# Nanobody replacements against a Clostridium RelE-family toxin

Target, the RelE-family toxin component of a Clostridium toxin-antitoxin system: MDIGYSDKKVQKICENKKEAIKKLGQDVALKMFQRLQWIAKAPNLDFFNTSYKFLRLHKLSGNYDGMYALDINKQYRLIFYPCNEEGEPDTESDFKSISIVTIQEVSKHYE

Starting nanobody, numbered sequentially along the chain: DVQLVESGGGSVQAGGSLRLSCAASGKTDSISQMGWFRQAPGKEREGVAAGHRFLGVTYYADSVKGRFTVSLDNAENTVYLQMNSLKPEDTALYYCAASFMILTLSRMGRAADYWGQGTQVTVSS

Here is the predicted structure of the unmutated complex.
């Protein structure tokens, strides 16, 4: 799948080992990179409802309306928008048609 | 901005090897992915190989799997393409590309942010 980022700060955390470890600690950082690698190799978002069910892909609400989360560990989540072929947020299409995600943040599960 | 400079092209007999290099300069901090594309005369440009600078995920066209290896040197902002067991069908102008996003090889051909000028590879039988 294609992976974009909402801003340069998020991208720096997701694509810089030293920055990720500084912001998240080593355990969370390494697990986050593994999730990003799985997303990059997956053909579409439905793989996380079938092959990667243990990551508990789920829709968020409130301030995160239209976003989804994957587990990193008990405390942290990878939060993202599913996107259409144009790279725009798309909360209506079937996950089998979603091949682009935009990473919004990496945060604790109660946030 | 970002500038991409390819080198290492040339002429070689079938079965030979070449190593392409592409150095990125300028505002390189945001580049997530670098890759190689090729265009033969009268054909559309096609994706060859790409690699993520940090995640280590690589993509290859089916026609080059097992023969070509993409690698990146992040300290030098350089992507390499090791081309082994070259065939006459590999003859093309080879372009370096860079993207701010992590893209599949197909989408990178449409959505790469920067392109090099290309380096010619000629494989004779």

All structures and outcomes here are computed predictions, and none comes from an experiment.

## A111→R

The CDR3 replacement A111→R was predicted to be beneficial and entered the working design. Alanine had made no lasting contact, whereas arginine grazed target E85, E86, G87 and I100. A positive charge plausibly suited this acidic loop, although binder R107 lost its hydrogen bond to the backbone of target E85.

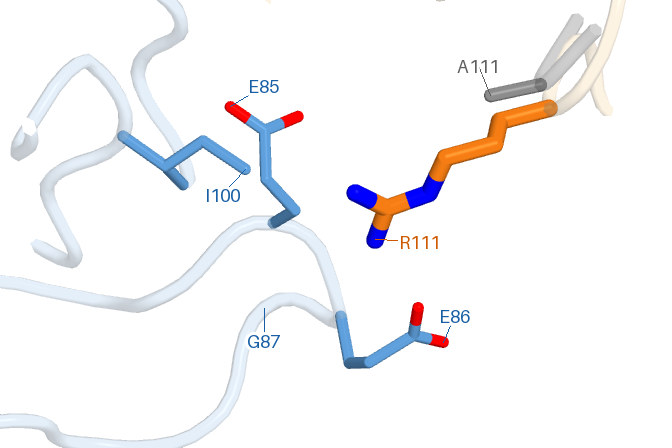
A111→R near target E85, E86, G87 and I100, with the old side chain gray, the new one orange and target residues blue. These views use one predicted model apiece and draw its polar contacts as dashes; the description keeps to bonds found in a majority of the models.

## T104→I

With T104→I in CDR3, the mutant scored above the working design and succeeded it. Isoleucine kept the backbone hydrogen bond to target D2 and added contact with target M1, probably a good match between nonpolar side chains. Binder R107 also gained a hydrogen bond to the backbone of target S99.

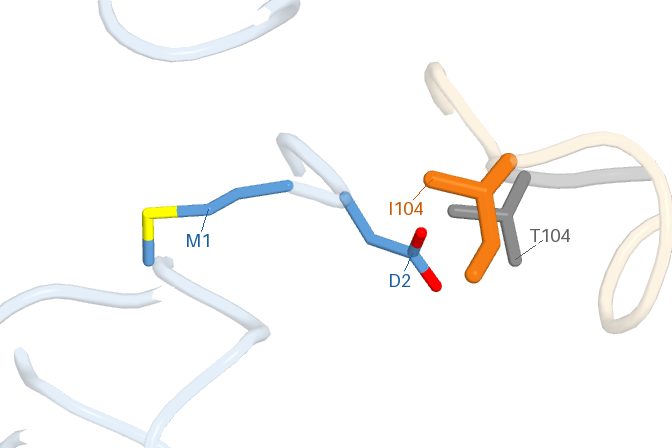
T104→I with target M1 and D2.

## S30→N, Y59→F and R107→I

Together, S30→N (CDR1), Y59→F (CDR2) and R107→I (CDR3) scored far below the working design and were dropped. No reliable binding mode was predicted. Previously, the backbone of S30 had hydrogen-bonded to target Q11, Y59 to the backbone of target A40, and R107 had formed salt bridges with target D2 and E85. Removing the tyrosine hydroxyl or the arginine charge could have been costly, but the effects were not separable.

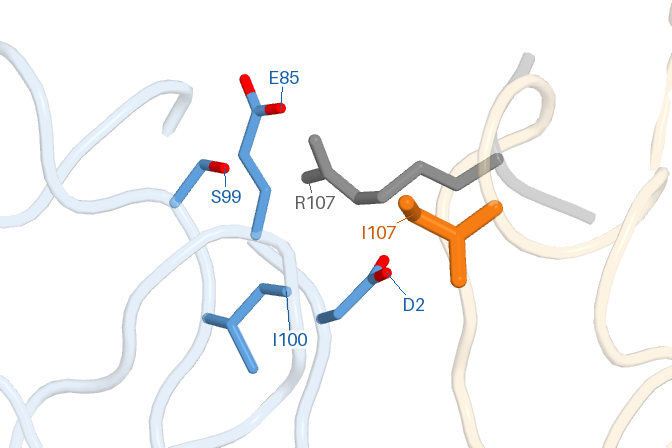
R107→I with target D2, E85, S99 and I100.

## S30→H, F54→Y and R107→K

The combination of S30→H, F54→Y (CDR2) and R107→K was predicted to be strongly deleterious and was discarded. Its placement on the target was again uncertain. Lysine kept the charge but may not have reproduced arginine's bonds to target D2, E85 and S99. Tyrosine also added a hydroxyl where F54 had rested against target E15, N16, K17 and F33, so no single replacement could be blamed.

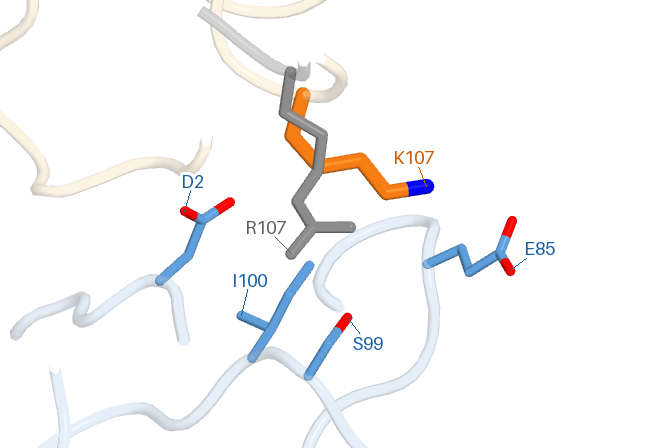
R107→K with target D2, E85, S99 and I100.

## S32→V, F54→A and Y59→K

A mutant carrying S32→V (CDR1), F54→A and Y59→K scored far below the working design, which stayed unchanged. Valine still touched target E15 but lacked serine's hydrogen bonds to Q11 and E15. Alanine retained only E15 among phenylalanine's partners, and lysine traded the hydrogen bond to target A40 for glancing contact with M1 and A40. Binder F100 and M101 also lost contacts, suggesting a broadly loosened interface.

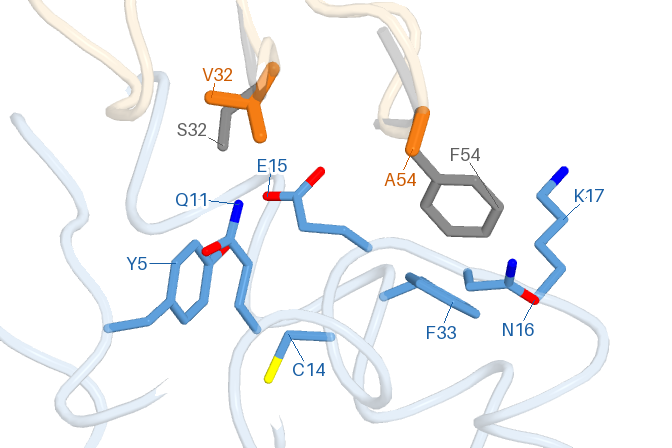
F54→A and S32→V with target Q11, E15, N16, K17 and F33 among the residues shown.

## L103→R

L103→R in CDR3 was predicted to be neutral and was not kept. Arginine lay against target D2, as leucine had, and added a salt bridge to it. That gain may have been offset elsewhere, since binder I104 lost contact with target M1 and binder R107 lost its bond to the S99 backbone.

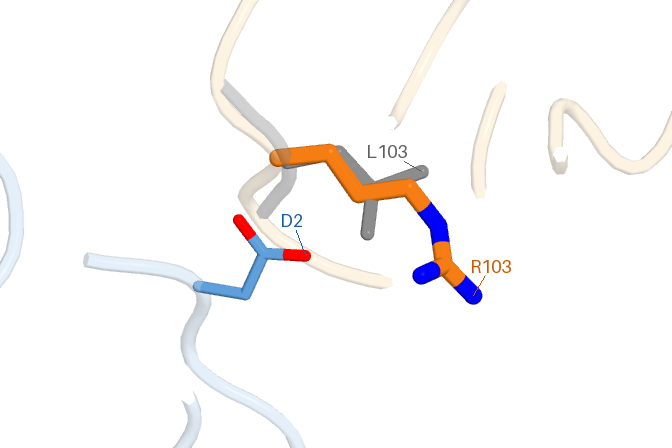
L103→R beside target D2.

## F54→V, F100→R and I102→L

F54→V, joined by F100→R and I102→L in CDR3, was predicted to stabilize the complex, and all three entered the working design. Valine touched target E15 and F33, a smaller footprint than phenylalanine's. Arginine preserved the backbone hydrogen bond to target Q11, though binder S30 lost its own. Leucine kept the backbone pairing and side-chain contact with target I3 and also reached A40. That added nonpolar contact may have helped, but this mutant alone could not assign credit.

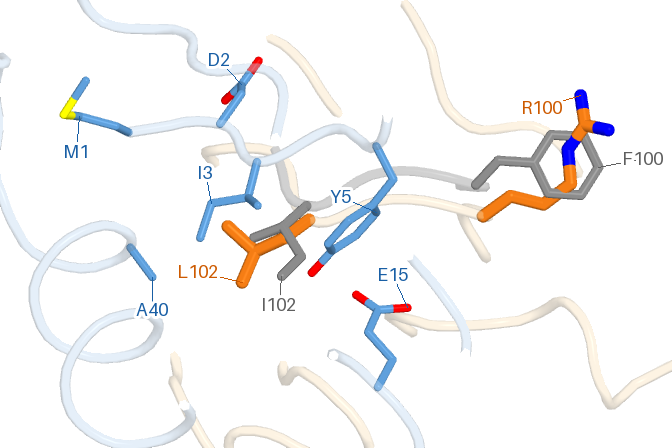
I102→L and F100→R with target M1, D2, I3, Y5, E15 and A40.

## L103→Y

The L103→Y mutant scored above the working design and took its place. Tyrosine leaned on target D2 just as leucine had, so the contacts offered no clear explanation.

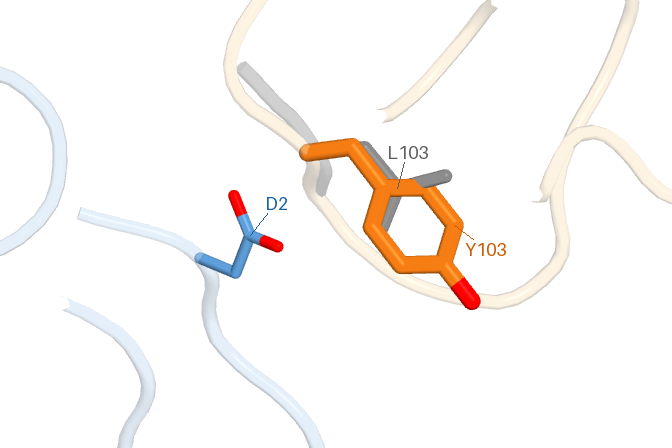
L103→Y beside target D2.

## H52→Y

In CDR2, H52→Y was predicted to destabilize the complex substantially and was set aside. Histidine had both touched and hydrogen-bonded to target E15. Tyrosine contacted target A40 instead, while binder L102 lost its own contact there. The larger ring apparently gave up a useful polar interaction and crowded the leucine.

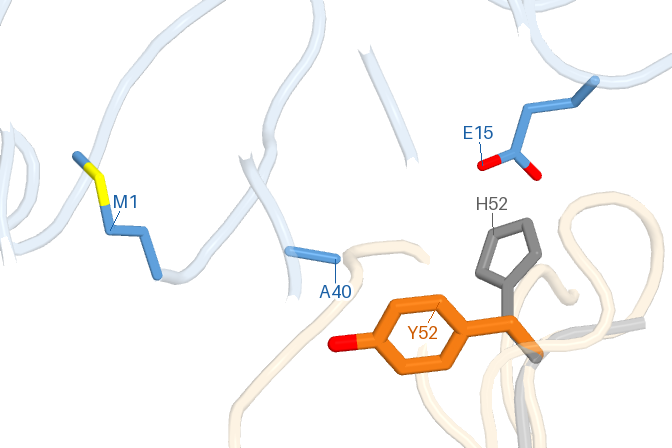
H52→Y with target M1, E15 and A40.

## I104→Y

I104→Y scored far below the working design, so isoleucine stayed. Tyrosine kept the interactions with target M1 and D2, touched P43, and added hydrogen bonds to the backbones of M1, K41 and A42. Binder V54 lost a contact it had by then made with target K17. The richer contacts did not explain the drop, though the ring may have been too bulky.

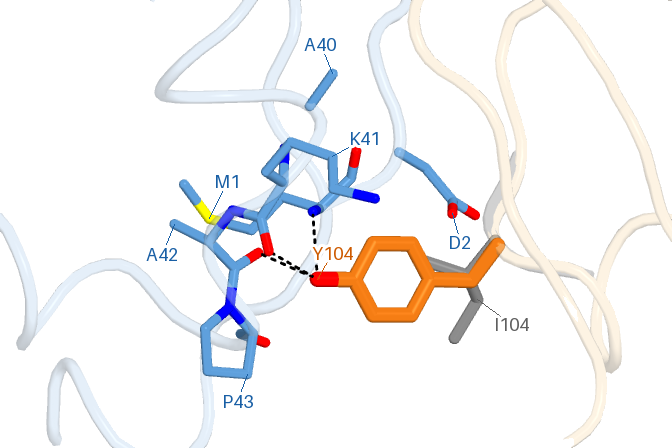
I104→Y with target M1, D2, A40, K41, A42 and P43.

## L55→D

The CDR2 replacement L55→D was predicted to be strongly deleterious and was not retained. Leucine had nestled against F33, L36 and Q37 on a target helix, with its backbone hydrogen-bonded to Q37. The mutant yielded no dependable model of the complex, probably because a carboxylate is costly to bury against a largely nonpolar patch.

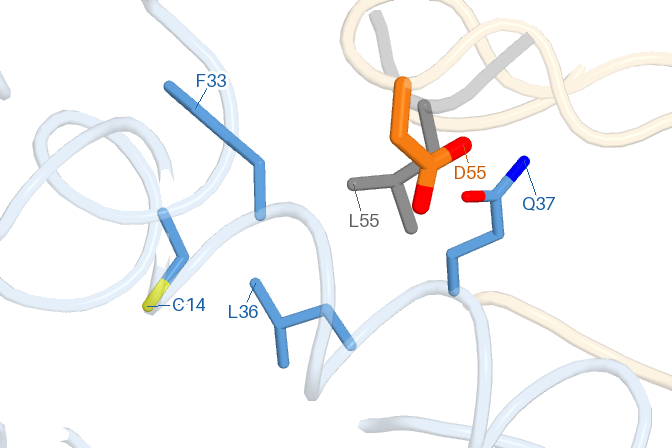
L55→D with target C14, F33, L36 and Q37.

## L55→I

L55→I scored about level with the working design, which kept leucine. Isoleucine maintained the contacts with target L36 and Q37, including the backbone hydrogen bond, but missed F33. Binder V57 also lost touch with Q37. Nonpolar character seemed to matter more here than exact shape.

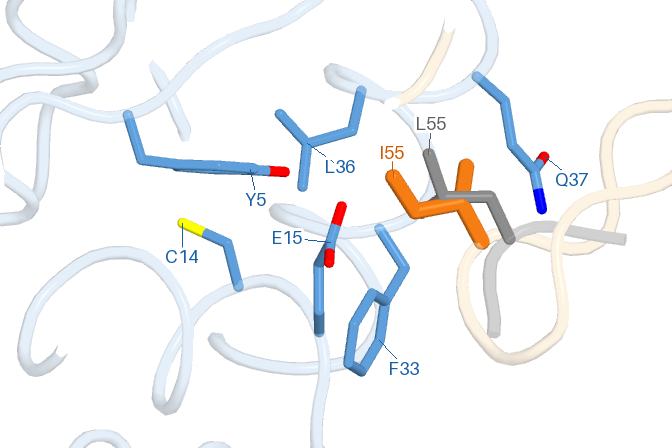
L55→I with target Y5, C14, E15, F33, L36 and Q37.

## L102→I

Reverting with L102→I was predicted to destabilize the complex markedly, and leucine remained. Isoleucine still paired with target I3 but no longer reached A40. Binder H52 lost its hold on target E15, and binder M101 its contact with G4. This isolated change supported a role for leucine in the earlier triple mutant, perhaps because its branching lets neighboring residues settle against the target.

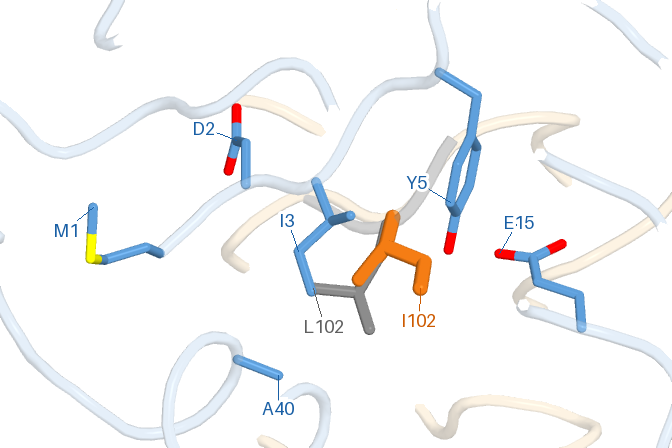
L102→I with target M1, D2, I3, Y5, E15 and A40.

## I104→T

The reversion I104→T scored below the working design and was dropped. Threonine still touched target M1 and even added a hydrogen bond to D2, while binder V54 lost target K17 and binder R107 lost its bond to the S99 backbone. Consistent with the earlier T104→I, a nonpolar side chain appeared to suit M1 better.

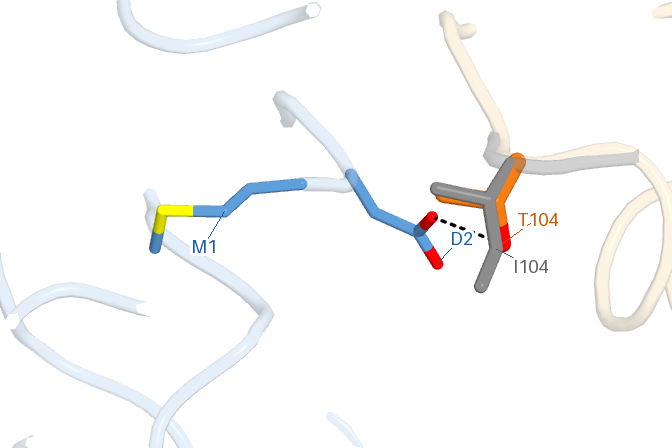
I104→T with target M1 and D2.

## Y103→W

Y103→W was predicted to be highly deleterious, leaving tyrosine in place. Tryptophan also rested on target D2, and binder I104 gained contact with that residue. The contacts did not account for the result, though the larger ring system may have fitted poorly.

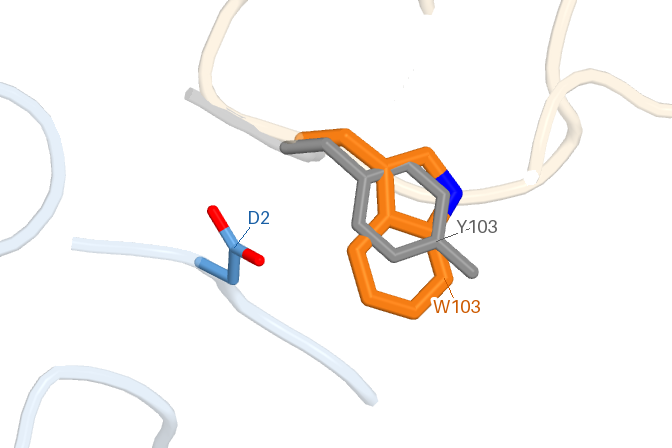
Y103→W beside target D2.

## R111→H

With R111→H, the predicted effect was neutral, and arginine was retained. Arginine had by then been hydrogen-bonded to the backbone of target E85, whereas histidine made no persistent contact. Binder V54 also lost target K17. Neither interaction appeared essential, which cast doubt on charge as the explanation for the earlier gain over alanine.

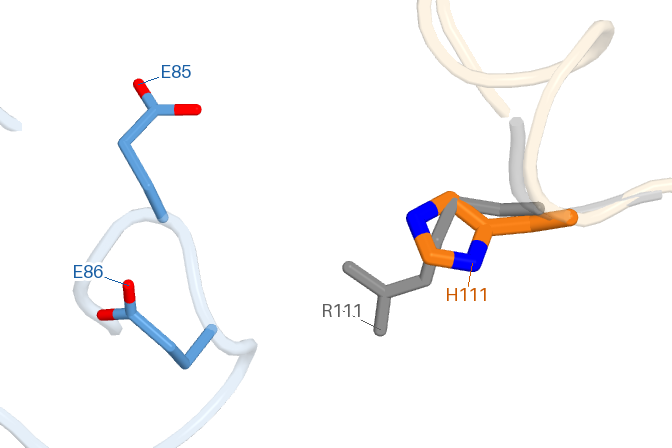
R111→H near target E85 and E86.

## I104→V

The I104→V mutant scored about the same as the working design and was not adopted. Valine preserved the contact with target M1 and the backbone hydrogen bond to D2, while binder V54 again lost K17. A smaller branched, nonpolar side chain seemed sufficient.

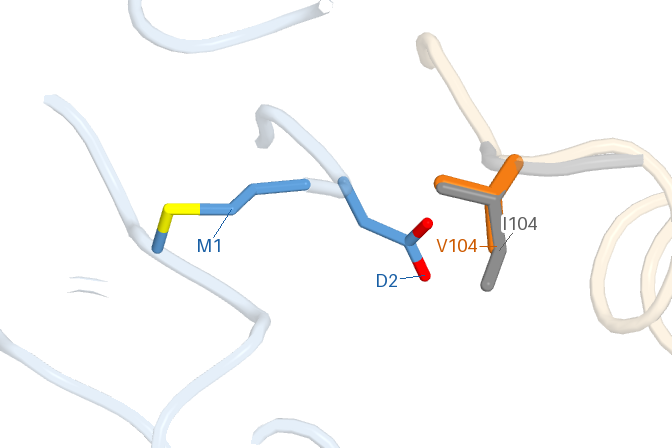
I104→V with target M1 and D2.

## The final design

The best design carried F54→V, F100→R, I102→L, L103→Y, T104→I and A111→R. It scored far above the starting nanobody, and its interface was predicted with confidence.

Final sequence: DVQLVESGGGSVQAGGSLRLSCAASGKTDSISQMGWFRQAPGKEREGVAAGHRVLGVTYYADSVKGRFTVSLDNAENTVYLQMNSLKPEDTALYYCAASRMLYILSRMGRRADYWGQGTQVTVSS

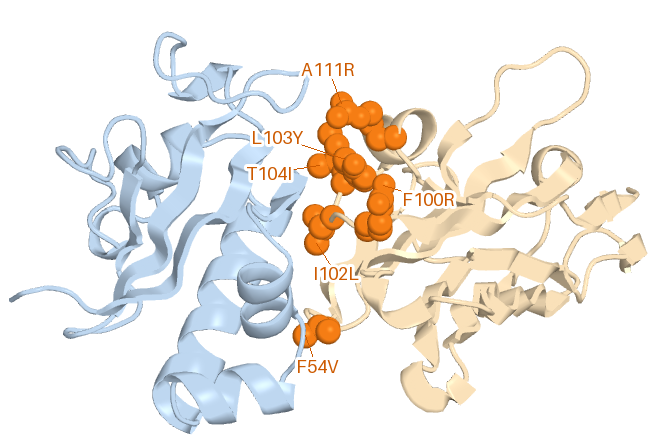
The final complex, with the target pale blue, the binder pale orange and side chains that differ from the start as orange spheres.

## What the target wants from a binder

The predictions favored a CDR3 lying along the target's N-terminus, with backbone hydrogen bonds from binder 102 to target I3 and from binder 104 to D2. Leucine was preferred at 102, where it also reached target A40, tyrosine at 103, and isoleucine or valine at 104, against target M1. Binder R107 bridged target D2 and E85, while 111 accepted arginine or histidine.

On the target's helices, the predictions favored leucine or isoleucine at binder 55, by target L36 and Q37, and histidine at binder 52, bonded to E15. Binder S32 hydrogen-bonded to target Q11 and E15, and binder 57 to 59 held the region around A40 and K41. Keeping S32, Y59 and R107 looked prudent, although they were changed only in combinations. The same limit left the individual value of binder V54 and R100 unknown.

The predictions argued against aspartate at binder 55, isoleucine at 102, threonine at 104, and the larger rings of Y52, W103 and Y104. Extra hydrogen bonds or salt bridges did not by themselves ensure better predicted binding.